# Replacements in a minibinder against ribosomal protein bS16

Target, small ribosomal subunit protein bS16 from Wolbachia pipientis subsp. Culex pipiens: MAVKIRLARFGAKKRPFYRIVVADSRAPRDGRFIERIGQYDPMLPKDNKNRVVVKADRLKHWLSVGAQATERVMWFIKKGIVDLETESKKIEKKKVEKVQGQEA

Starting minibinder, 67 residues: SRRLKNRIRRRIRRYRRRFRDNPRAQYVLDRIQEFLDEVPASFTPELRDLHEYLESSARQFAREAAQ

Co-folded model of the target and the binder:
């Protein structure tokens, strides 16, 4: 069973509001999900800390067990609002691997 | 889609003129414009969501102007 981390459209009155969810890859986009790990409210000002909220520990856990983040989720994480430790770890891990290969 | 993104941009411009004396409309259009500028053109579902919100908001502003 493949598990994906993806965006689910949520919100009243057609107002854009998204949740970052962990779900079975076979589930409909806006159907049932396993866990809600974040949100993105693009209608809030960019300086509002509630515009993007992600549970970093939950994201890290699901990535560590093989969940695949969708391209859209990765984009939202990279917007600098969600400068998650997981995203920093991926960059740091890549740098460490490259440095290790060069220092020998 | 880039075509959808550009279409939304043109409609925002028209609504800014049409509702220029409505400060709340201008604020909502500013929020829509900001998200539009951020979203990649390839994110069609999000652009479609934004387009629907724009048109729904414009209908509400038009209803207010008629009162």
């Amino acid at each position: 069973m493949a598990v994906k981390i993806r965006l689910a459209r949520f919100g009243a009155k057609k107002r854009p509001f998204y949740r970052i969810v962990v779900a079975d890859s076979r589930a409909p986009r806006d159907g049932r999900f396993i866990e809600r790990i974040g949100q993105y409210d693009p209608m809030l000002p960019k300086d509002n800390k509630n515009r993007v909220v992600v549970k970093a520990d939950r994201l890290k856990h699901w990535l560590s067990v093989g969940a695949q983040a969708t391209e859209r989720v990765m984009w939202f994480i990279k917007k600098g609002i969600v400068d998650l430790e997981t995203e920093s770890k991926k960059i740091e891990k890549k740098k460490v691997e490259k440095v290790q290969g060069q220092e020998a | 889609s880039r075509r959808l993104k550009n279409r939304i941009r043109r409609r925002i411009r028209r609504y800014r003129r049409r509702f220029r004396d409505n400060p709340r409309a201008q604020y909502v259009l500013d929020r829509i414009q900001e998200f539009l500028d951020e979203v990649p053109a390839s994110f069609t579902p999000e652009l479609r969501d934004l387009h629907e919100y724009l048109e729904s908001s414009a209908r509400q502003f038009a209803r207010e102007a008629a009162q």

The site combined basic target residues (R9, K14, R15, K46, R51, R72) with aromatic and nonpolar ones (P16, Y18, Y40, P42, M43, W75). The binder met it with helix 2, helix 3 and the loop between them. All structures were computed, so every effect on binding is a prediction rather than a measurement.

Each round was compared with the reference, the best design up to that point. Residues belong to the binder unless marked as the target's.

## The helical faces and their connecting loop

Round 1 modified the binder through Y53L, and its predicted affinity fell. On helix 3, Y53 had rested against target K14, R15, P16 and M43, whereas leucine reached only the proline. New contacts from Y27 and V28 did not compensate, suggesting that this target loop suited a broad ring.

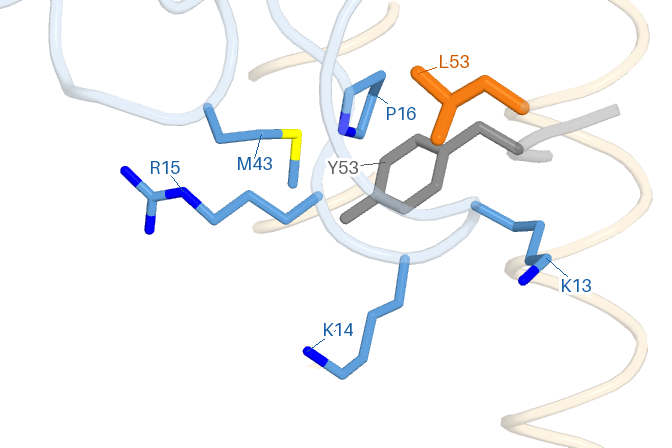
Y53L near target K14, R15, P16 and M43, with the old side chain gray, the new one orange and target residues blue. Only one of the repeated predictions is pictured each time, with dashes for its possible hydrogen bonds; only those that persist from model to model count as bonds in the text.

For the F35Y/S42D/F43D variant in round 2, the modelled interface bound worse. Y35 on helix 2 added target P16 to its contacts. In the loop, D42 found no steady partner, and D43 traded packing against target R72 and W75 for a salt bridge to that arginine. The binder shifted and E38 lost its links to target Y40 and K46, but no single replacement could be blamed.

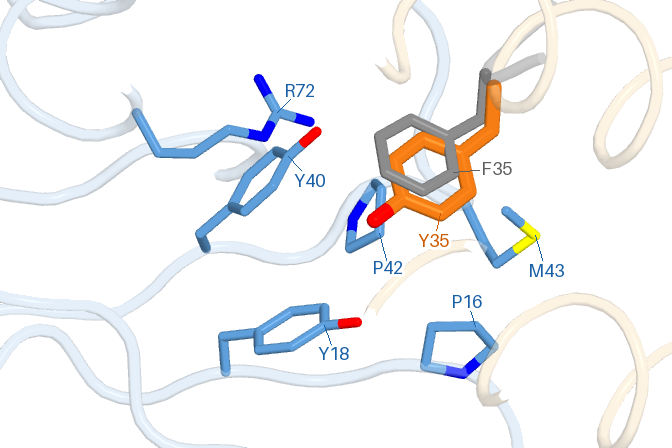
F35Y among target P16, Y18, Y40, P42 and M43.

In round 3, E38D left predicted binding about the same. The shorter acid on helix 2 lost the hydrogen bond to target Y40 but kept salt bridges to target K46 and R51. It added another to target K79 while nearing the like charge of target D83, so gains and losses may have cancelled.

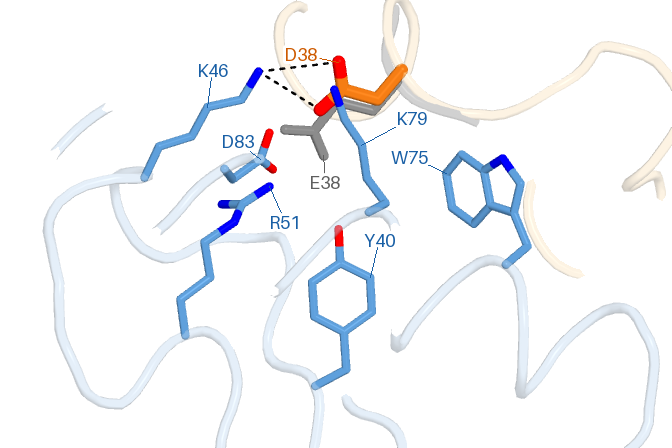
E38D with target Y40, K46, R51, K79 and D83.

Round 4 tested I32W/F35V/E46W, which was predicted to hurt binding. No reliable bound arrangement emerged, so the new contacts were unknown. Previously, I32 had grazed target M43, F35 had covered target Y40, P42 and M43, and E46 on helix 3 had paired with target R72. Losing the ring, losing the charge or adding bulk could each have mattered.

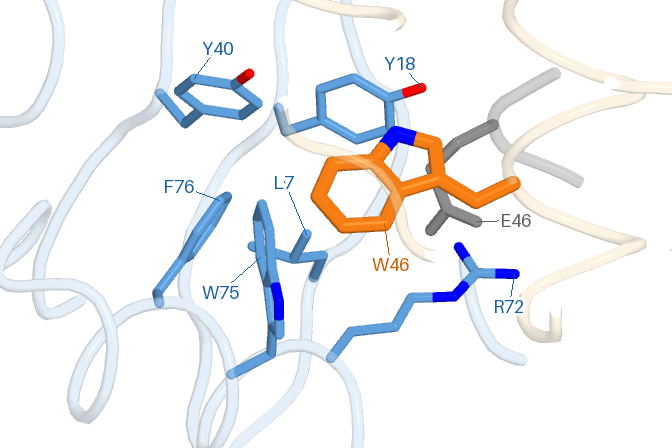
E46W with target Y18, Y40, R72 and W75.

Against the target, F43Y/P45E/E52Q in round 5 made for an essentially unchanged binder in the prediction. Y43 preserved the aromatic contact with target R72 and W75. On helix 3, E45 gave up proline's contact with target R72, while Q52 settled against target K14. The starting design remained the reference.

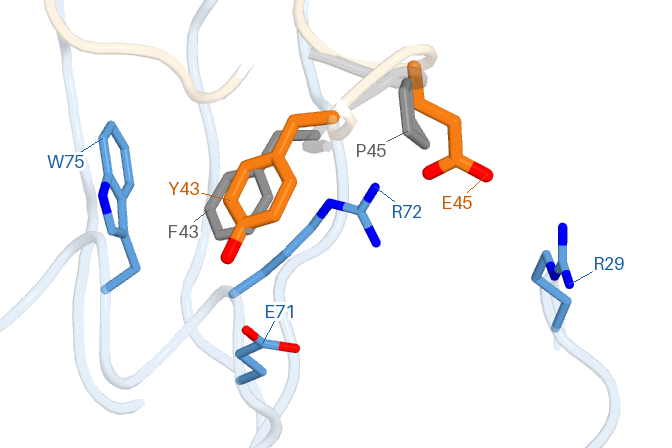
F43Y and P45E with target R29, E71, R72 and W75.

Round 6 introduced F35W/P45E/S57T, which improved computed binding. W35 lay against target P16, P42 and M43, while neither E45 nor T57 held a steady contact. Elsewhere, I32 reached target M43, and E46 took over from E38 in hydrogen bonding to target Y40. The larger ring plausibly suited the nonpolar patch, although its effect was not isolated. All three replacements were carried forward.

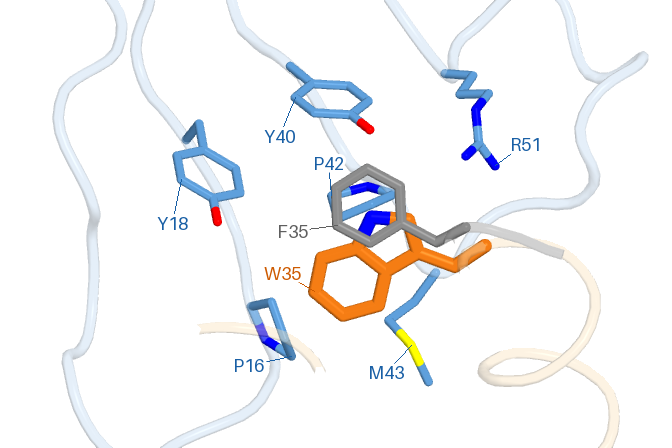
F35W among target P16, Y18, Y40, P42 and M43.

With W35F/P40L/F43K in round 7, predicted affinity dropped. F35 touched a wider set of target residues than tryptophan had, but both loop positions lost target W75: L40 moved to target E71, and K43 only skimmed the surface. A lysine near target R72 may also have been unfavorable, though the effects could not be separated.

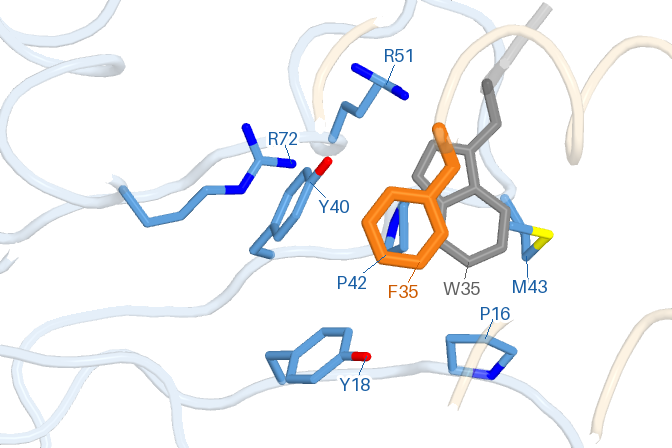
W35F with target P16, Y18, Y40, P42 and M43.

## Helix 3 and the preceding loop

For the E38N/D49Y/Y53L variant in round 8, modelled binding was far worse, and the binder could not be placed with confidence. In the reference, E38 had paired with target R51, and D49 had formed a salt bridge to target R9 and a hydrogen bond to target Y18. Removing both acids from a basic site probably compounded the cost of Y53L seen earlier.

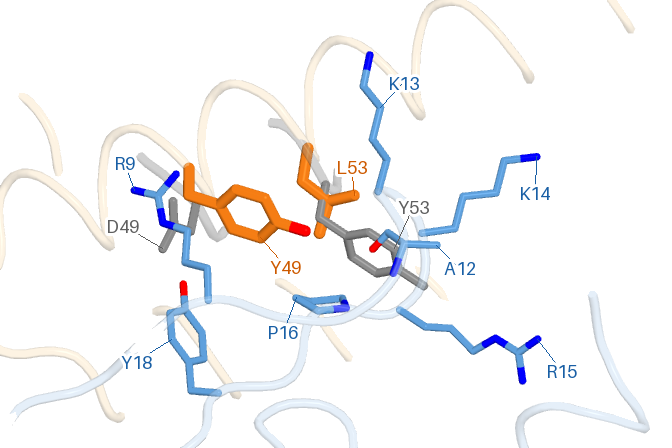
D49Y and Y53L with target R9, K14, R15, P16 and Y18.

In round 9, Y53V rendered the binder less sticky toward the target in the model. Valine retained target K14 and P16 but did not reach target R15 or M43. As with leucine, an aliphatic side chain apparently covered too little of this loop. Valine is also less well suited to a helix.

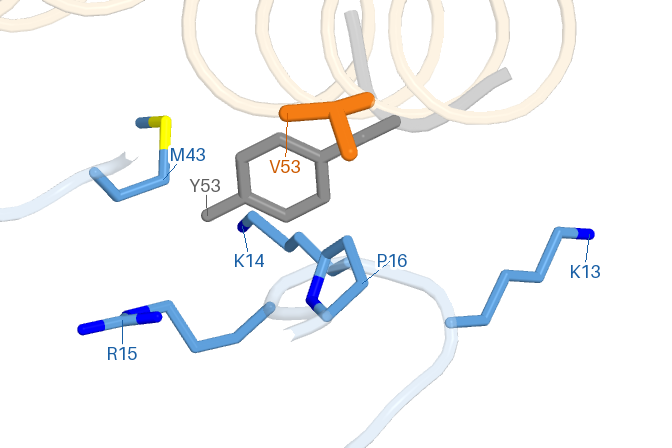
Y53V beside target K14, R15, P16 and M43.

Round 10 tested F43N, which was predicted to help binding. Phenylalanine had leaned on target E71, R72 and W75, whereas asparagine only brushed the arginine, so the local contacts did not explain the gain. Elsewhere, E34 regained target K46, and the hydrogen bond to target Y40 returned from E46 to E38. A small polar residue in the loop may have let helix 2 seat better. This variant became the reference.

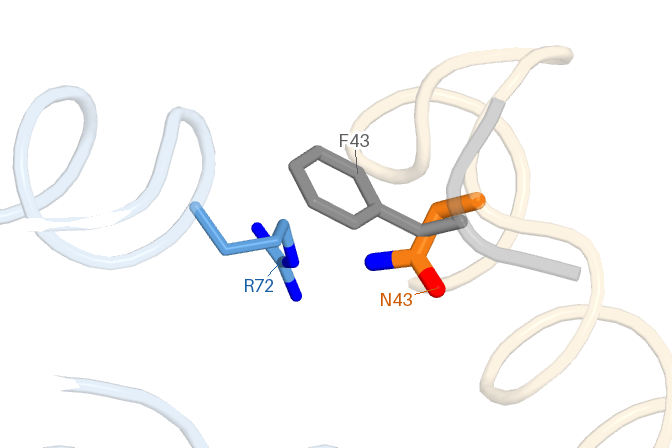
F43N near target R72, with the old binder laid onto the new pose.

I32F/R48E/Y53F made for a weaker predicted binder in round 11. F32 kept the contact with target M43, and position 48 had no steady partner before or after. F53 stayed on target P16 but exchanged its other neighbors for target R9 and K13, while E34 lost target K46. This round alone could not show which replacement was responsible.

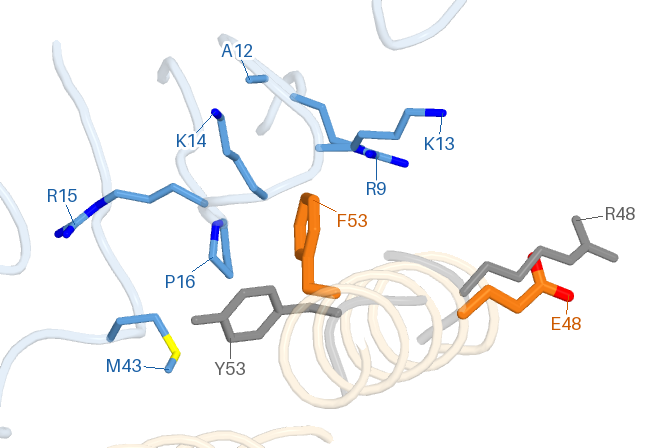
Y53F and R48E with target R9, K13, K14, P16 and M43.

Round 12 examined Y53F alone, and computed binding hardly changed. Phenylalanine held target K14, P16 and M43, though not target R15, suggesting that the ring mattered more than its hydroxyl. The loss in round 11 therefore probably involved I32F, R48E or the combination. The reference kept Y53.

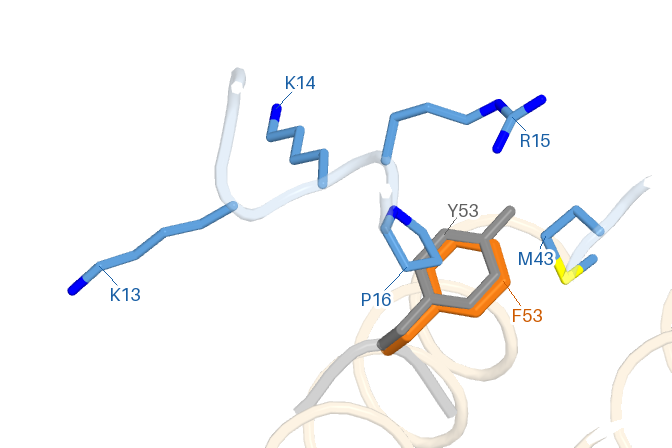
Y53F beside target K14, R15, P16 and M43.

When the binder was modified through E46K in round 13, its predicted affinity fell sharply. E46 had lain against target R72 and formed a salt bridge with it, and the lysine variant yielded no dependable complex. The charge reversal probably turned attraction into repulsion.

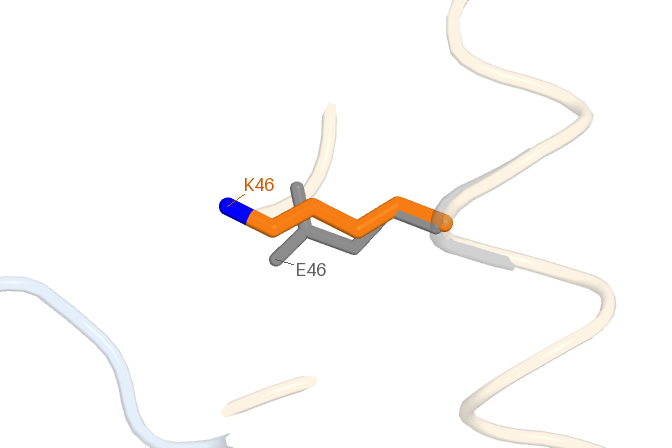
E46K with the old binder laid onto the new pose and no target residue close enough to draw.

## Contacts with the target's basic loops

For the E34D variant in round 14, the modelled interface bound slightly better. Both acids touched target K46 from helix 2, so that contact did not account for the difference. A new hydrogen bond from S42 to target E71 may have contributed. E34D joined the reference.

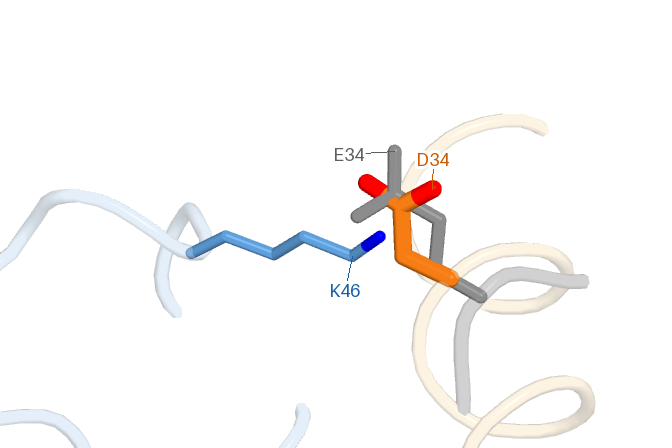
E34D beside target K46.

In round 15, E38L weakened the binder's expected hold on the target. Glutamate had formed salt bridges to target R51 and R72 and a hydrogen bond to target Y40. Leucine lost these, although it touched target K46 and W75 and made a backbone hydrogen bond to target R72. Given the earlier tolerance of aspartate, negative charge appeared to be the useful property here.

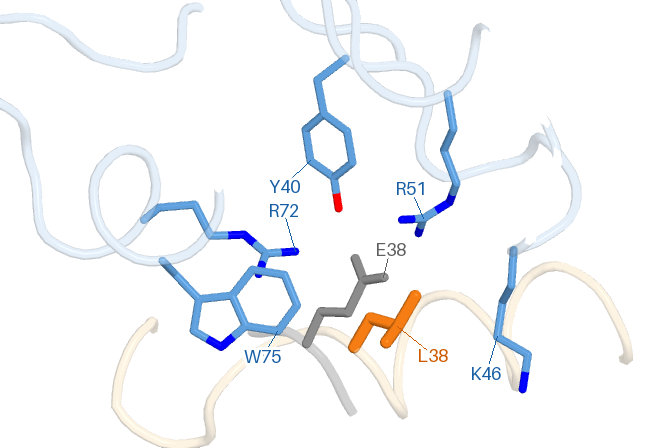
E38L with target Y40, K46, R51, R72 and W75.

Round 16 tested Y53F on the updated reference, and it appeared neutral for predicted binding. The ring again kept target K14, P16 and M43 while losing target R15, consistent with a dispensable hydroxyl. The replacement was not carried forward.

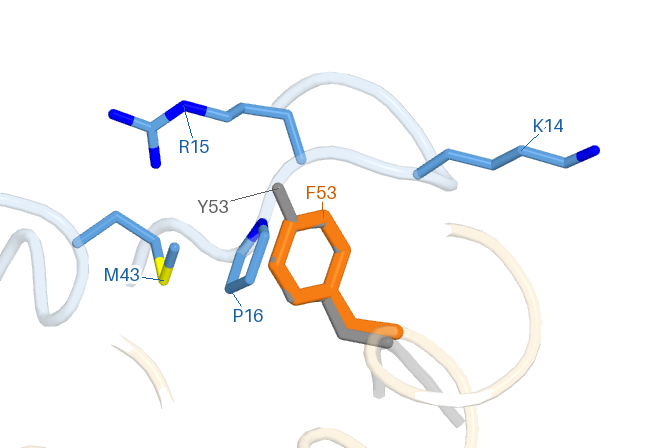
Y53F with target K14, R15, P16 and M43.

## The assembled interface

The best design came from round 14 and carried E34D/F35W/F43N/P45E/S57T. It was predicted to bind far better than the starting design.

Final sequence: SRRLKNRIRRRIRRYRRRFRDNPRAQYVLDRIQDWLDEVPASNTEELRDLHEYLESTARQFAREAAQ

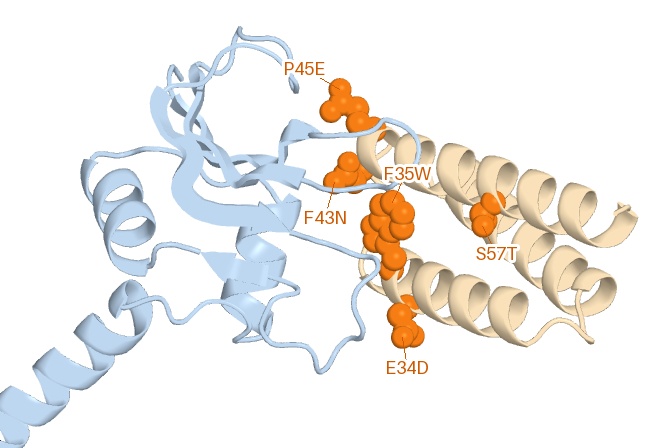
The whole final complex, with the target pale blue, the binder pale orange and side chains that differ from the start as orange spheres.

The predictions favored acidic side chains facing the target's arginines: E38 against target R51 and R72, E46 against target R72, and D49 against target R9 and R29. Single replacements supported this at positions 38 and 46, while the case for D49 rested on its contacts and a combined variant. Aspartate was slightly preferred to glutamate at position 34, beside target K46.

They also favored aromatic rings around target P16. Position 53 accepted tyrosine or phenylalanine, and the best design placed W35 against target P16, Y18 and P42, although tryptophan's benefit was never isolated. R31 and I32 covered target M43. At loop position 43, asparagine was preferred to phenylalanine despite making less contact.

The predictions argued against leucine or valine at 53, leucine in place of the acid at 38 and, most strongly among single replacements, lysine at 46. Charged residues at 43 appeared only in combined variants with weaker predicted binding, making them a more tentative thing to avoid.